Mutating a nanobody against ribonuclease VapC

Target, ribonuclease VapC from Actinomycetota: MTFVLDASVVVACVMPDETSQRATAVLGRLTKTHAIVPSLWSYEVASAIHNAARRGRMTEADAALALRSLVNLPLTHVEPEPTRLIEIAQMTGLTVYDSSYLALSMSRGLPLATFDDRLAAAAIKAGVQILA

Starting nanobody: QVKLQQSGGGLVQPGGSLRLSCAASESNLIFTIMGWYRQAPGNQRELVATITFGGSTNYADSVKGRFTISRDNAKNTVYLQMNNLEPGDTAVYYCNLRIPDDESPPEDYWGQGTQVTVSS

Backbone model:
């Protein structure tokens, strides 16, 4: 079943904390299906991985491996309508970037995978199923 | 398609140490869980330890503090350092690569197994 993939799930998957096992299980869906992401998803994930390596939370070698692996994920990049982004951001108090994930889930009727508590709470209020 | 090649094992006295290694032929996804399981004759295969790409570990209670799992992602290799071995640790040890899925059954790949014997 297709789903919207928040960058926070990939970040959790590659980190050495307890949530990485749950995140890995969510991402395992991608062996059988694909995910939808906004166009800035790649920058968000790359920035988070780069910063984690700079802060010593992962090795530079592991960061490079993680980033190379992202290229091969079965993702479809979809842009939400700009007016919808602003509407959702105003209603929820989310950033425009976080609102893009919710906008995609709502417009496509798809569940959202996220480990970001604010995004998850907003999605639940909007009637979007949360994975993870 | 993933092939797991194990090395290490053998006979050791109680209190001794062994290191097991397992190399995967390739990694299809960075989001895999690697681990070690063991099976003594007449028993079910049991979890020993697991490790994620990021280094998050899980250990069976019976081996905590004695065994250390580690992973070299660049080499697609998982290791098990086994210290203070006891006769109860005698088993065939199997390397595992798991692609978990919270919606469907996980996909598991297994190594060929290696015998560890702790004999007084």
């Amino acid at each position: 079943m297709t789903f919207v993939l928040d960058a926070s799930v990939v970040v959790a998957c590659v980190m050495p904390d307890e949530t990485s096992q749950r995140a890995t299980a969510v991402l395992g869906r991608l062996t059988k299906t694909h995910a939808i992401v906004p166009s800035l998803w790649s920058y968000e994930v790359a920035s988070a991985i780069h910063n984690a390596a700079r802060r010593g939370r992962m090795t530079e070698a592991d960061a490079a491996l993680a980033l190379r692996s992202l290229v091969n994920l079965p993702l479809t990049h979809v842009e939400p309508e700009p007016t919808r982004l602003i509407e959702i951001a105003q209603m929820t108090g989310l950033t425009v970037y976080d609102s893009s994930y919710l906008a995609l889930s709502m417009s496509r009727g798809l569940p959202l995978a996220t480990f970001d508590d604010r995004l998850a709470a907003a999605a639940i209020k909007a009637g979007v199923q949360i994975l993870a | 398609q993933v092939k797991l090649q194990q090395s290490g094992g053998g006979l050791v006295q109680p209190g001794g140490s062994l290191r097991l290694s397992c190399a995967a032929s390739e990694s299809n996804l960075i989001f895999t869980i690697m681990g070690w399981y063991r099976q003594a004759p007449g028993n079910q295969r049991e979890l020993v330890a697991t490790i994620t790409f990021g280094g998050s570990t899980n250990y069976a209670d019976s081996v905590k503090g004695r065994f250390t799992i580690s992973r070299d992602n660049a080499k697609n290799t998982v290791y098990l350092q086994m210290n203070n071995l006891e006769p109860g640790d005698t088993a065939v040890y199997y390397c595992n690569l798991r692609i978990p899925d919270d919606e469907s059954p996980p996909e598991d790949y297994w190594g060929q197994g290696t015998q560890v014997t702790v004999s007084s």

The site is mostly helical. In the starting model, the binder's CDR1 and CDR2 cover a largely nonpolar patch that includes target V14, L27, L65 and A66. CDR2 also reaches the target loop around P16 and D17, while CDR3 follows the helix from target T24 to K32. Numbering is sequential along each chain, with no antibody scheme applied.

All structures and binding outcomes here are computed, not measured. Each round mutates the running best, initially the starting nanobody, and is compared with it.

Round 1. By your best estimate, does S56A strengthen, weaken or preserve binding? Prediction: Preserves it, by this estimate. In CDR2, S56 rests against target P16 and hydrogen-bonds to the backbone of target D17. Alanine keeps the first contact but lacks the hydroxyl for the second, so that bond appears to contribute little. The running best is unchanged.

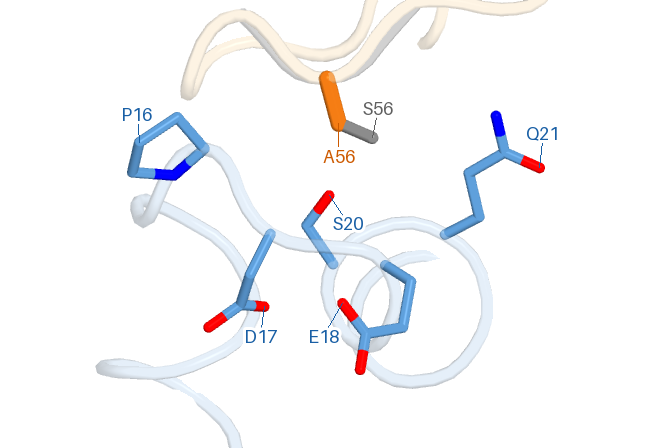
S56A near target P16, D17 and S20, with the old side chain gray, the new one orange and target residues blue. Only one of the repeated predictions is pictured each time, with dashes for its possible hydrogen bonds; only those that persist from model to model count as bonds in the text.

Round 2. What happens to affinity when F53N and S104Y are introduced? Prediction: Affinity falls sharply. The model cannot place this variant reliably. F53 in CDR2 had lain against target V14, D62, L65 and A66, and S104 in CDR3 against target K32. A small polar amide is a poor substitute for a ring on a mostly nonpolar surface, although the tyrosine may share the blame. Both are dropped.

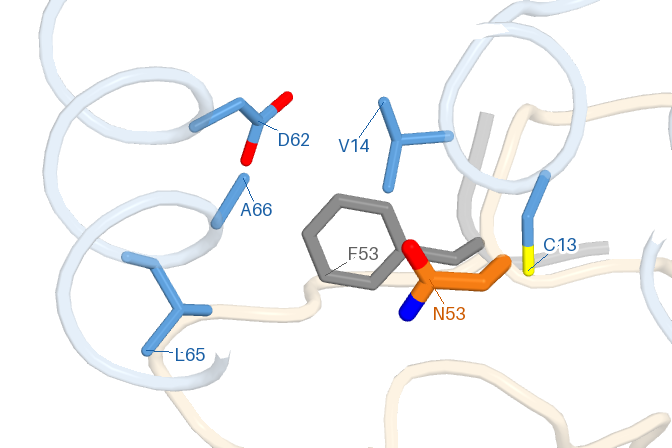
F53N near target V14, D62, L65 and A66.

Round 3. Are T52R and S56I tolerated without loss of affinity? Prediction: No, much affinity is lost. No dependable pose emerges. T52 in CDR2 had hydrogen-bonded to target S20 and touched target Q21. Arginine may be too long for that close fit, and isoleucine cannot make serine's bond to target D17. Their effects cannot be separated, and neither is kept.

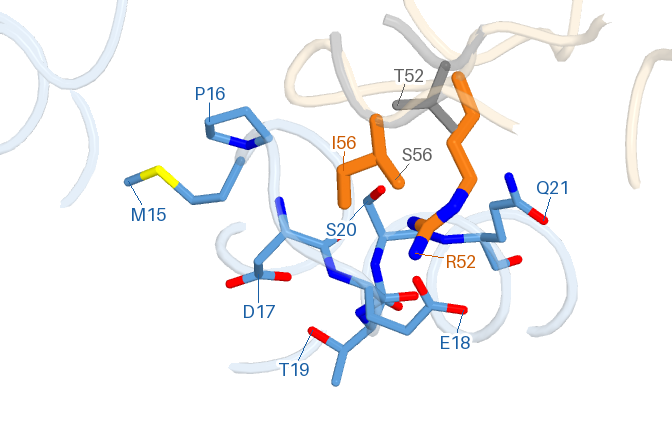
T52R and S56I overlaid on the earlier pose, near target P16, D17, S20 and Q21.

Round 4. Would you expect F31V to strengthen, weaken or preserve binding? Prediction: Preserves it, by this estimate. F31 in CDR1 contacts target L27 and L73, whereas the shorter valine reaches only L27. This suggests that a nonpolar contact with L27 suffices and the ring is dispensable. The running best retains F31.

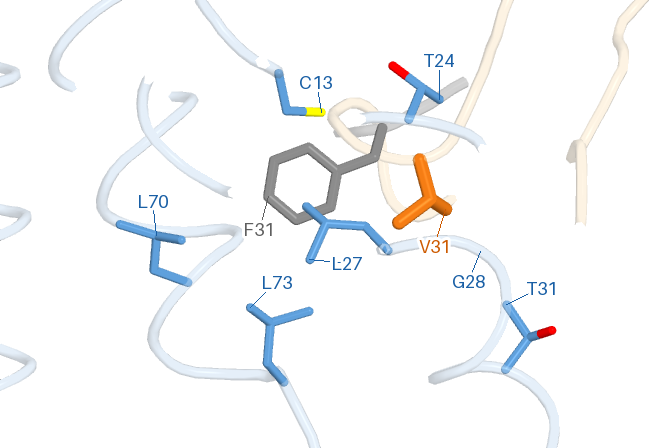
F31V near target L27 and L73.

Round 5. What happens to affinity with F31P and I99L? Prediction: Affinity drops steeply. The variant's placement is uncertain. Since valine is tolerated at 31, proline's constraint on the backbone is a likelier problem than the missing ring. I99 in CDR3 had only grazed target G28 and T31, but replacing it could alter the loop's shape. Both are discarded.

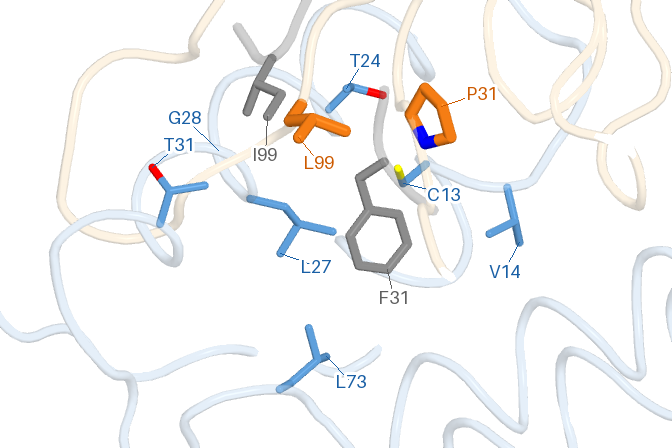
F31P and I99L overlaid on the earlier pose, near target L27, G28, T31 and L73.

Round 6. Are D101N and E107D tolerated without loss of affinity? Prediction: Yes, and affinity even improves. In CDR3, D101 had touched target R29 and formed a salt bridge with target K32. N101 gives up the bridge, stays against R29 and hydrogen-bonds to the backbone of target G28, plausibly because an amide can donate where a carboxylate cannot. D107 brushes K32, whereas E107 had no lasting contact, and binder F31 gains target T24. The pair shares the credit and enters the running best.

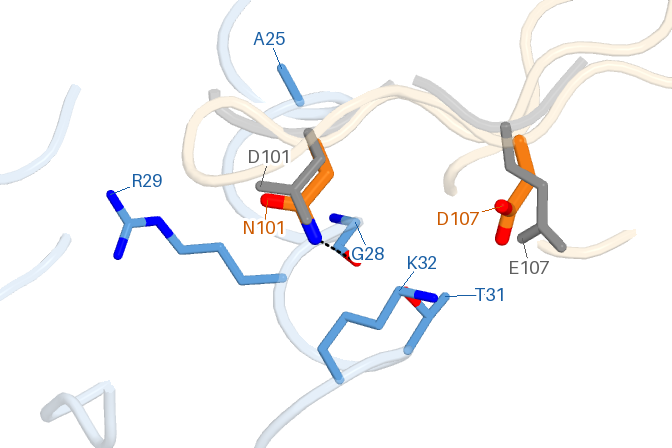
D101N and E107D near target G28, R29 and K32.

Round 7. By your estimate, do G54F and S104W strengthen, weaken or preserve binding? Prediction: They weaken it, by this estimate. G54 in CDR2 only skims target C13 through P16. Phenylalanine presses against target C13, V14, M58 and A66, while W104 leans on target K32. Binder I30 gains target S69 backbone and L70 contacts but loses V14, F31 loses target T24, and the bond to target S20 passes from T52 to S56. The added bulk seems to displace useful contacts, and neither mutation is kept.

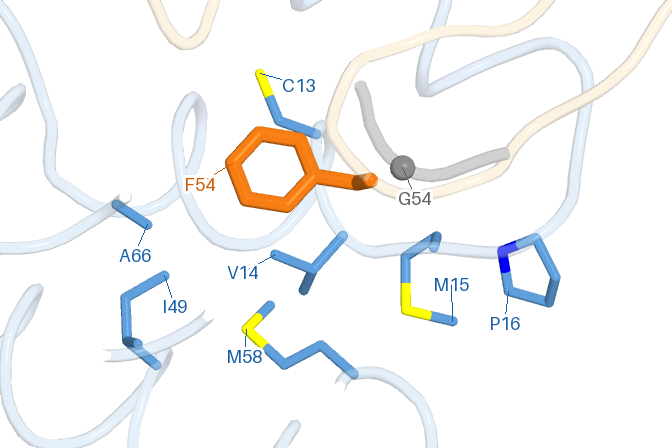
G54F near target C13, V14, M58 and A66.

Round 8. What happens to affinity when F53W and N101W are introduced? Prediction: Affinity falls a long way. The model finds no trustworthy arrangement. Tryptophan could overfill the space F53 occupies near target V14 and A66, or crowd the helix where N101 bonds to target G28. Either is plausible, and the running best stands.

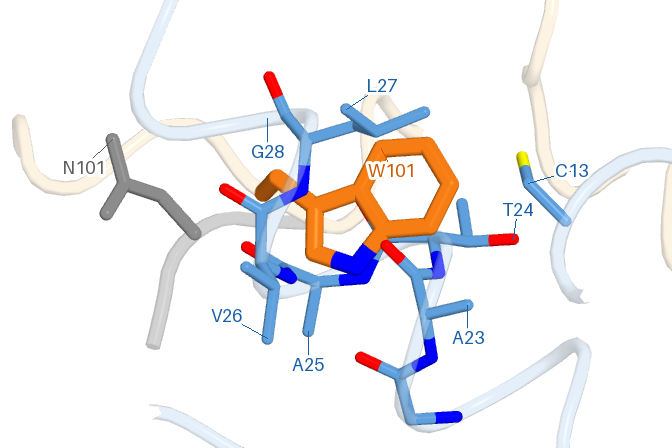
N101W overlaid on the earlier pose, near target T24, A25, L27 and G28.

Round 9. Can the binder take I99S and N101V without losing affinity? Prediction: No, the loss is large. S99 gives up isoleucine's faint contact with target T31, and valine's side chain cannot hydrogen-bond to target G28. Binder D102 also loses its backbone bond to target A25, while I30 and F31 lose target V14 and T24 respectively. The disturbance seems to spread beyond CDR3, and both mutations are dropped.

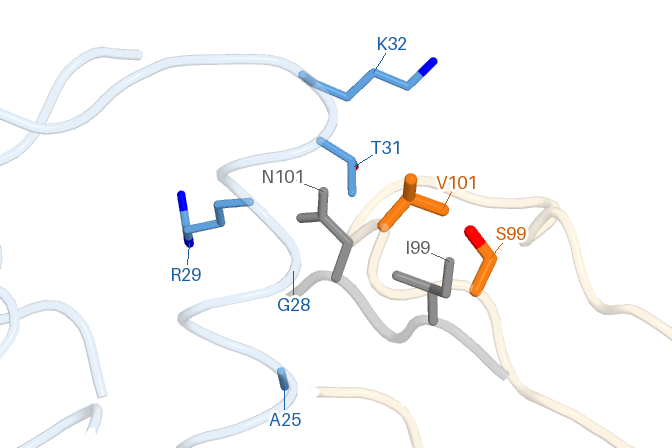
N101V and I99S near target A25, G28 and T31.

Round 10. Would you expect N101D and S104D to strengthen, weaken or preserve binding? Prediction: They weaken it, by this estimate. D101 recovers the salt bridge with target K32 but surrenders the bond to target G28, while D104 settles against K32. Matching the target's positive charge is apparently not enough, though the second mutation prevents a clean comparison at 101. Neither is carried forward.

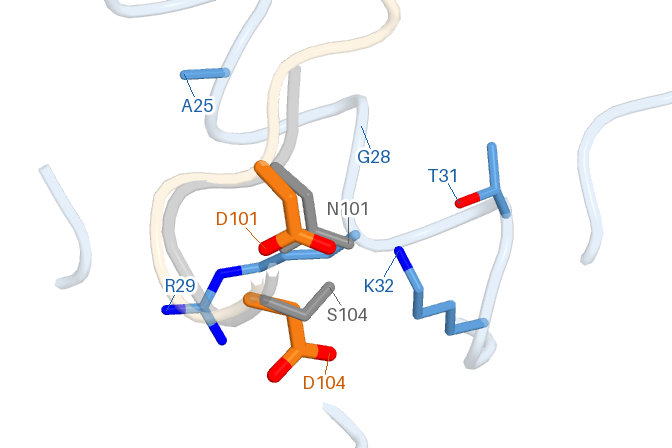
N101D and S104D near target G28, R29 and K32.

Round 11. What happens to affinity with I30M and N101Q? Prediction: Affinity falls. In CDR1, M30 keeps target V14 and S69 but trades A66 for V10 and L73. Q101 hydrogen-bonds to target T31 and K32 in place of the G28 backbone. Binder D102 loses target A25 and V26, including its backbone bond, perhaps because the longer amide shifts CDR3. The methionine may also contribute, and both are set aside.

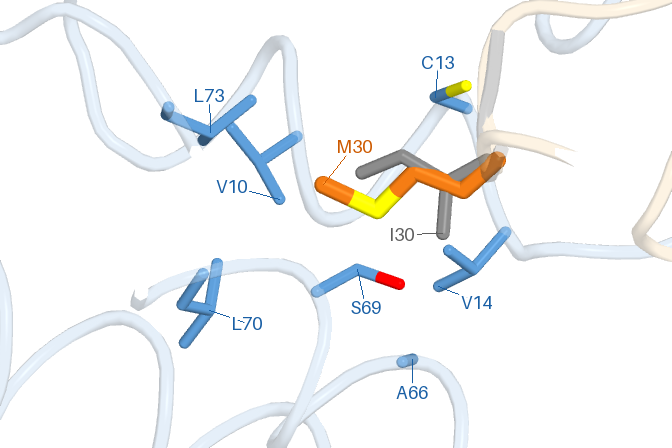
I30M near target V10, V14, A66, S69 and L73.

Round 12. Are S56Y and D102S tolerated without loss of affinity? Prediction: Yes, affinity even improves. Y56 exchanges serine's bond to target D17 for broad contact with target P16, D17, E18 and Q21, a surface that plausibly suits a flat ring with a polar tip. In CDR3, S102 keeps the backbone bond to target A25, loses V26 and replaces the R29 salt bridge with a hydrogen bond. Binder I30 also gains target L27. Both mutations join the running best, their separate contributions unknown.

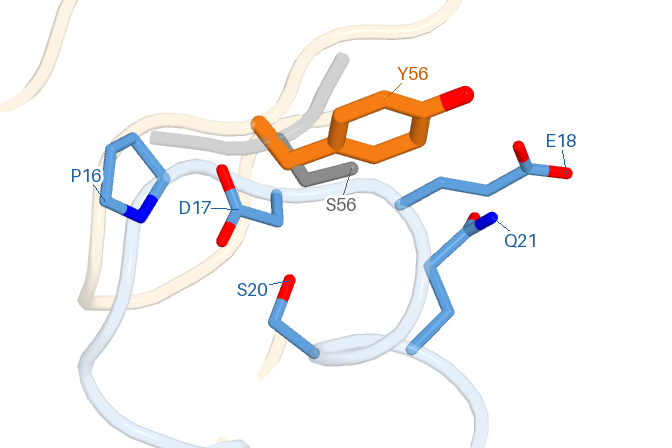
S56Y near target P16, D17, E18 and Q21.

Round 13. By your best estimate, does S104D alone strengthen, weaken or preserve binding? Prediction: Weakens it greatly, by this estimate. The variant has no reliable pose. S104 had only brushed target K32, and an acid beside a lysine might seem helpful, so the contacts do not explain this result. Serine stays.

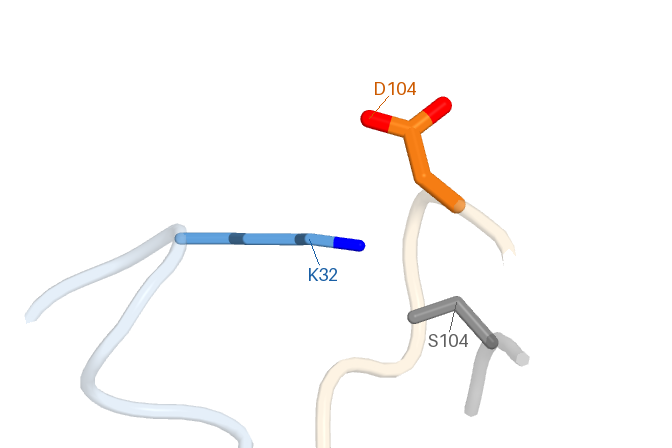
S104D overlaid on the earlier pose, near target K32.

Round 14. What happens to affinity when Y56L and S102W are introduced? Prediction: Affinity falls sharply. The model cannot settle on a placement. Leucine lacks the ring that spanned target P16 to Q21, and tryptophan may not fit where S102 draws close to target A25 and R29. Either could be responsible, and neither is kept.

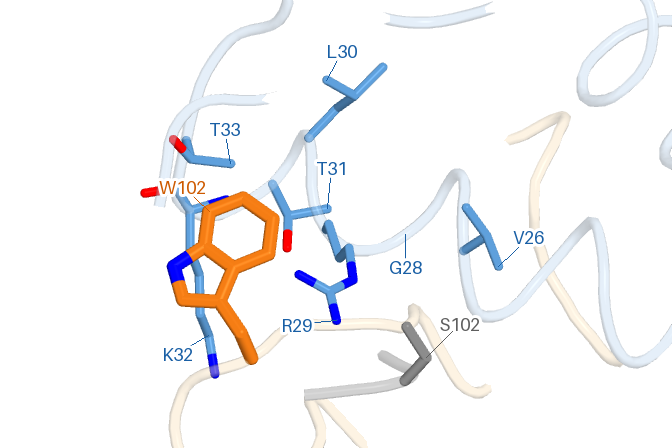
S102W overlaid on the earlier pose, near target V26, G28 and R29.

Round 15. Are T32Y and G54A tolerated without loss of affinity? Prediction: No, affinity is lost. Y32 in CDR1 merely grazes target T24, as threonine did. A54 makes firmer contact than glycine with target V14 and M15, but binder I30 loses target V14 and L27, and F31 loses target T31. As in round 7, a side chain at 54 accompanies I30's departure from V14, suggesting crowding, although both rounds include another mutation. The running best stands.

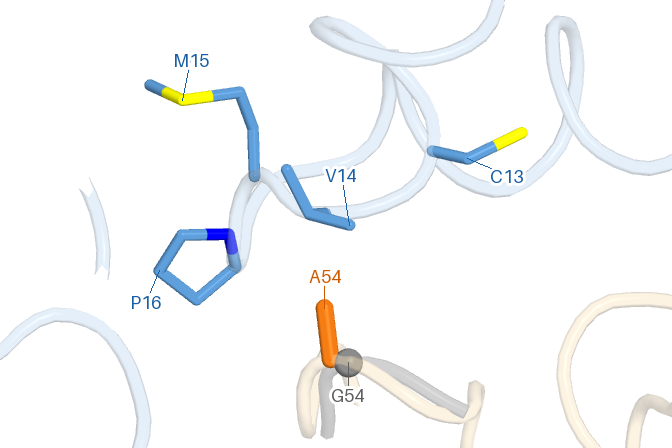
G54A near target V14 and M15.

Round 16. Would you expect N101G to strengthen, weaken or preserve binding? Prediction: Weakens it substantially, by this estimate. Glycine loses asparagine's contacts with target G28 and R29 and only skims target A25. Neighboring S102 also loses A25, backbone bond included. This lone mutation suggests that N101 helps seat the adjoining loop against the helix. Asparagine stays.

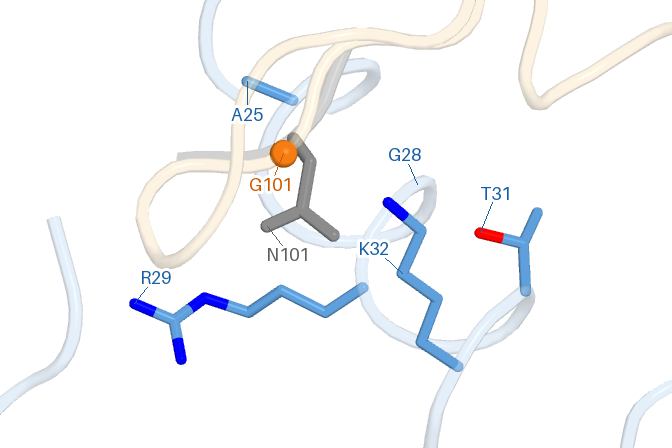
N101G near target A25, G28 and R29.

Round 17. What happens to affinity when F31M is introduced? Prediction: Affinity rises. F31 by now touches target L27, G28 and T31. Methionine keeps L27 and exchanges the others for target L30, while binder L29 gains target L65. A flexible nonpolar chain may fit between the leucines better than a rigid ring, with a reach that valine lacks. F31M enters the running best.

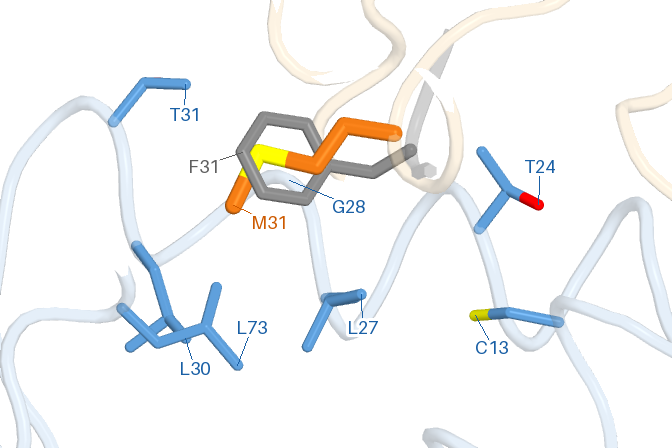
F31M near target L27, G28, L30 and T31.

The best design overall carries F31M, S56Y, D101N, D102S and E107D. It is predicted to bind far better than the start, and its interface is modelled with confidence.

Final nanobody: QVKLQQSGGGLVQPGGSLRLSCAASESNLIMTIMGWYRQAPGNQRELVATITFGGYTNYADSVKGRFTISRDNAKNTVYLQMNNLEPGDTAVYYCNLRIPNSESPPDDYWGQGTQVTVSS

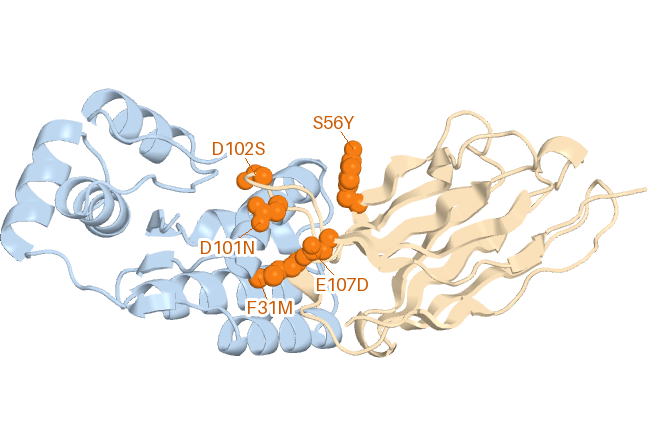
The final complex, with the target pale blue, the binder pale orange and side chains that differ from the start shown as orange spheres.

What does this target want from a binder? The predictions favor nonpolar side chains over its hydrophobic patch: I30 and F53 around target V14 and A66, and M31 against target L27 and L30. They favor Y56 across the target's P16 loop. Hydrogen bonds from T52 to target S20 and from framework N73 to target D62 are present in both the starting and final models, though neither is tested alone.

Along the target helix from T24 to K32, the predictions favor compact polar residues: N101 bonding to the G28 backbone, and S102 bonding to the A25 backbone and to R29. Binder P100 lies against target T24 and A25, and E103 supplies a salt bridge to R29.

The clearest things to avoid are glycine at 101 and aspartate at 104, each predicted to be very costly alone. Paired mutations also caution, less conclusively, against proline at 31, replacing F53 or I99, and adding bulk at 52, 54, 101, 102 or 104.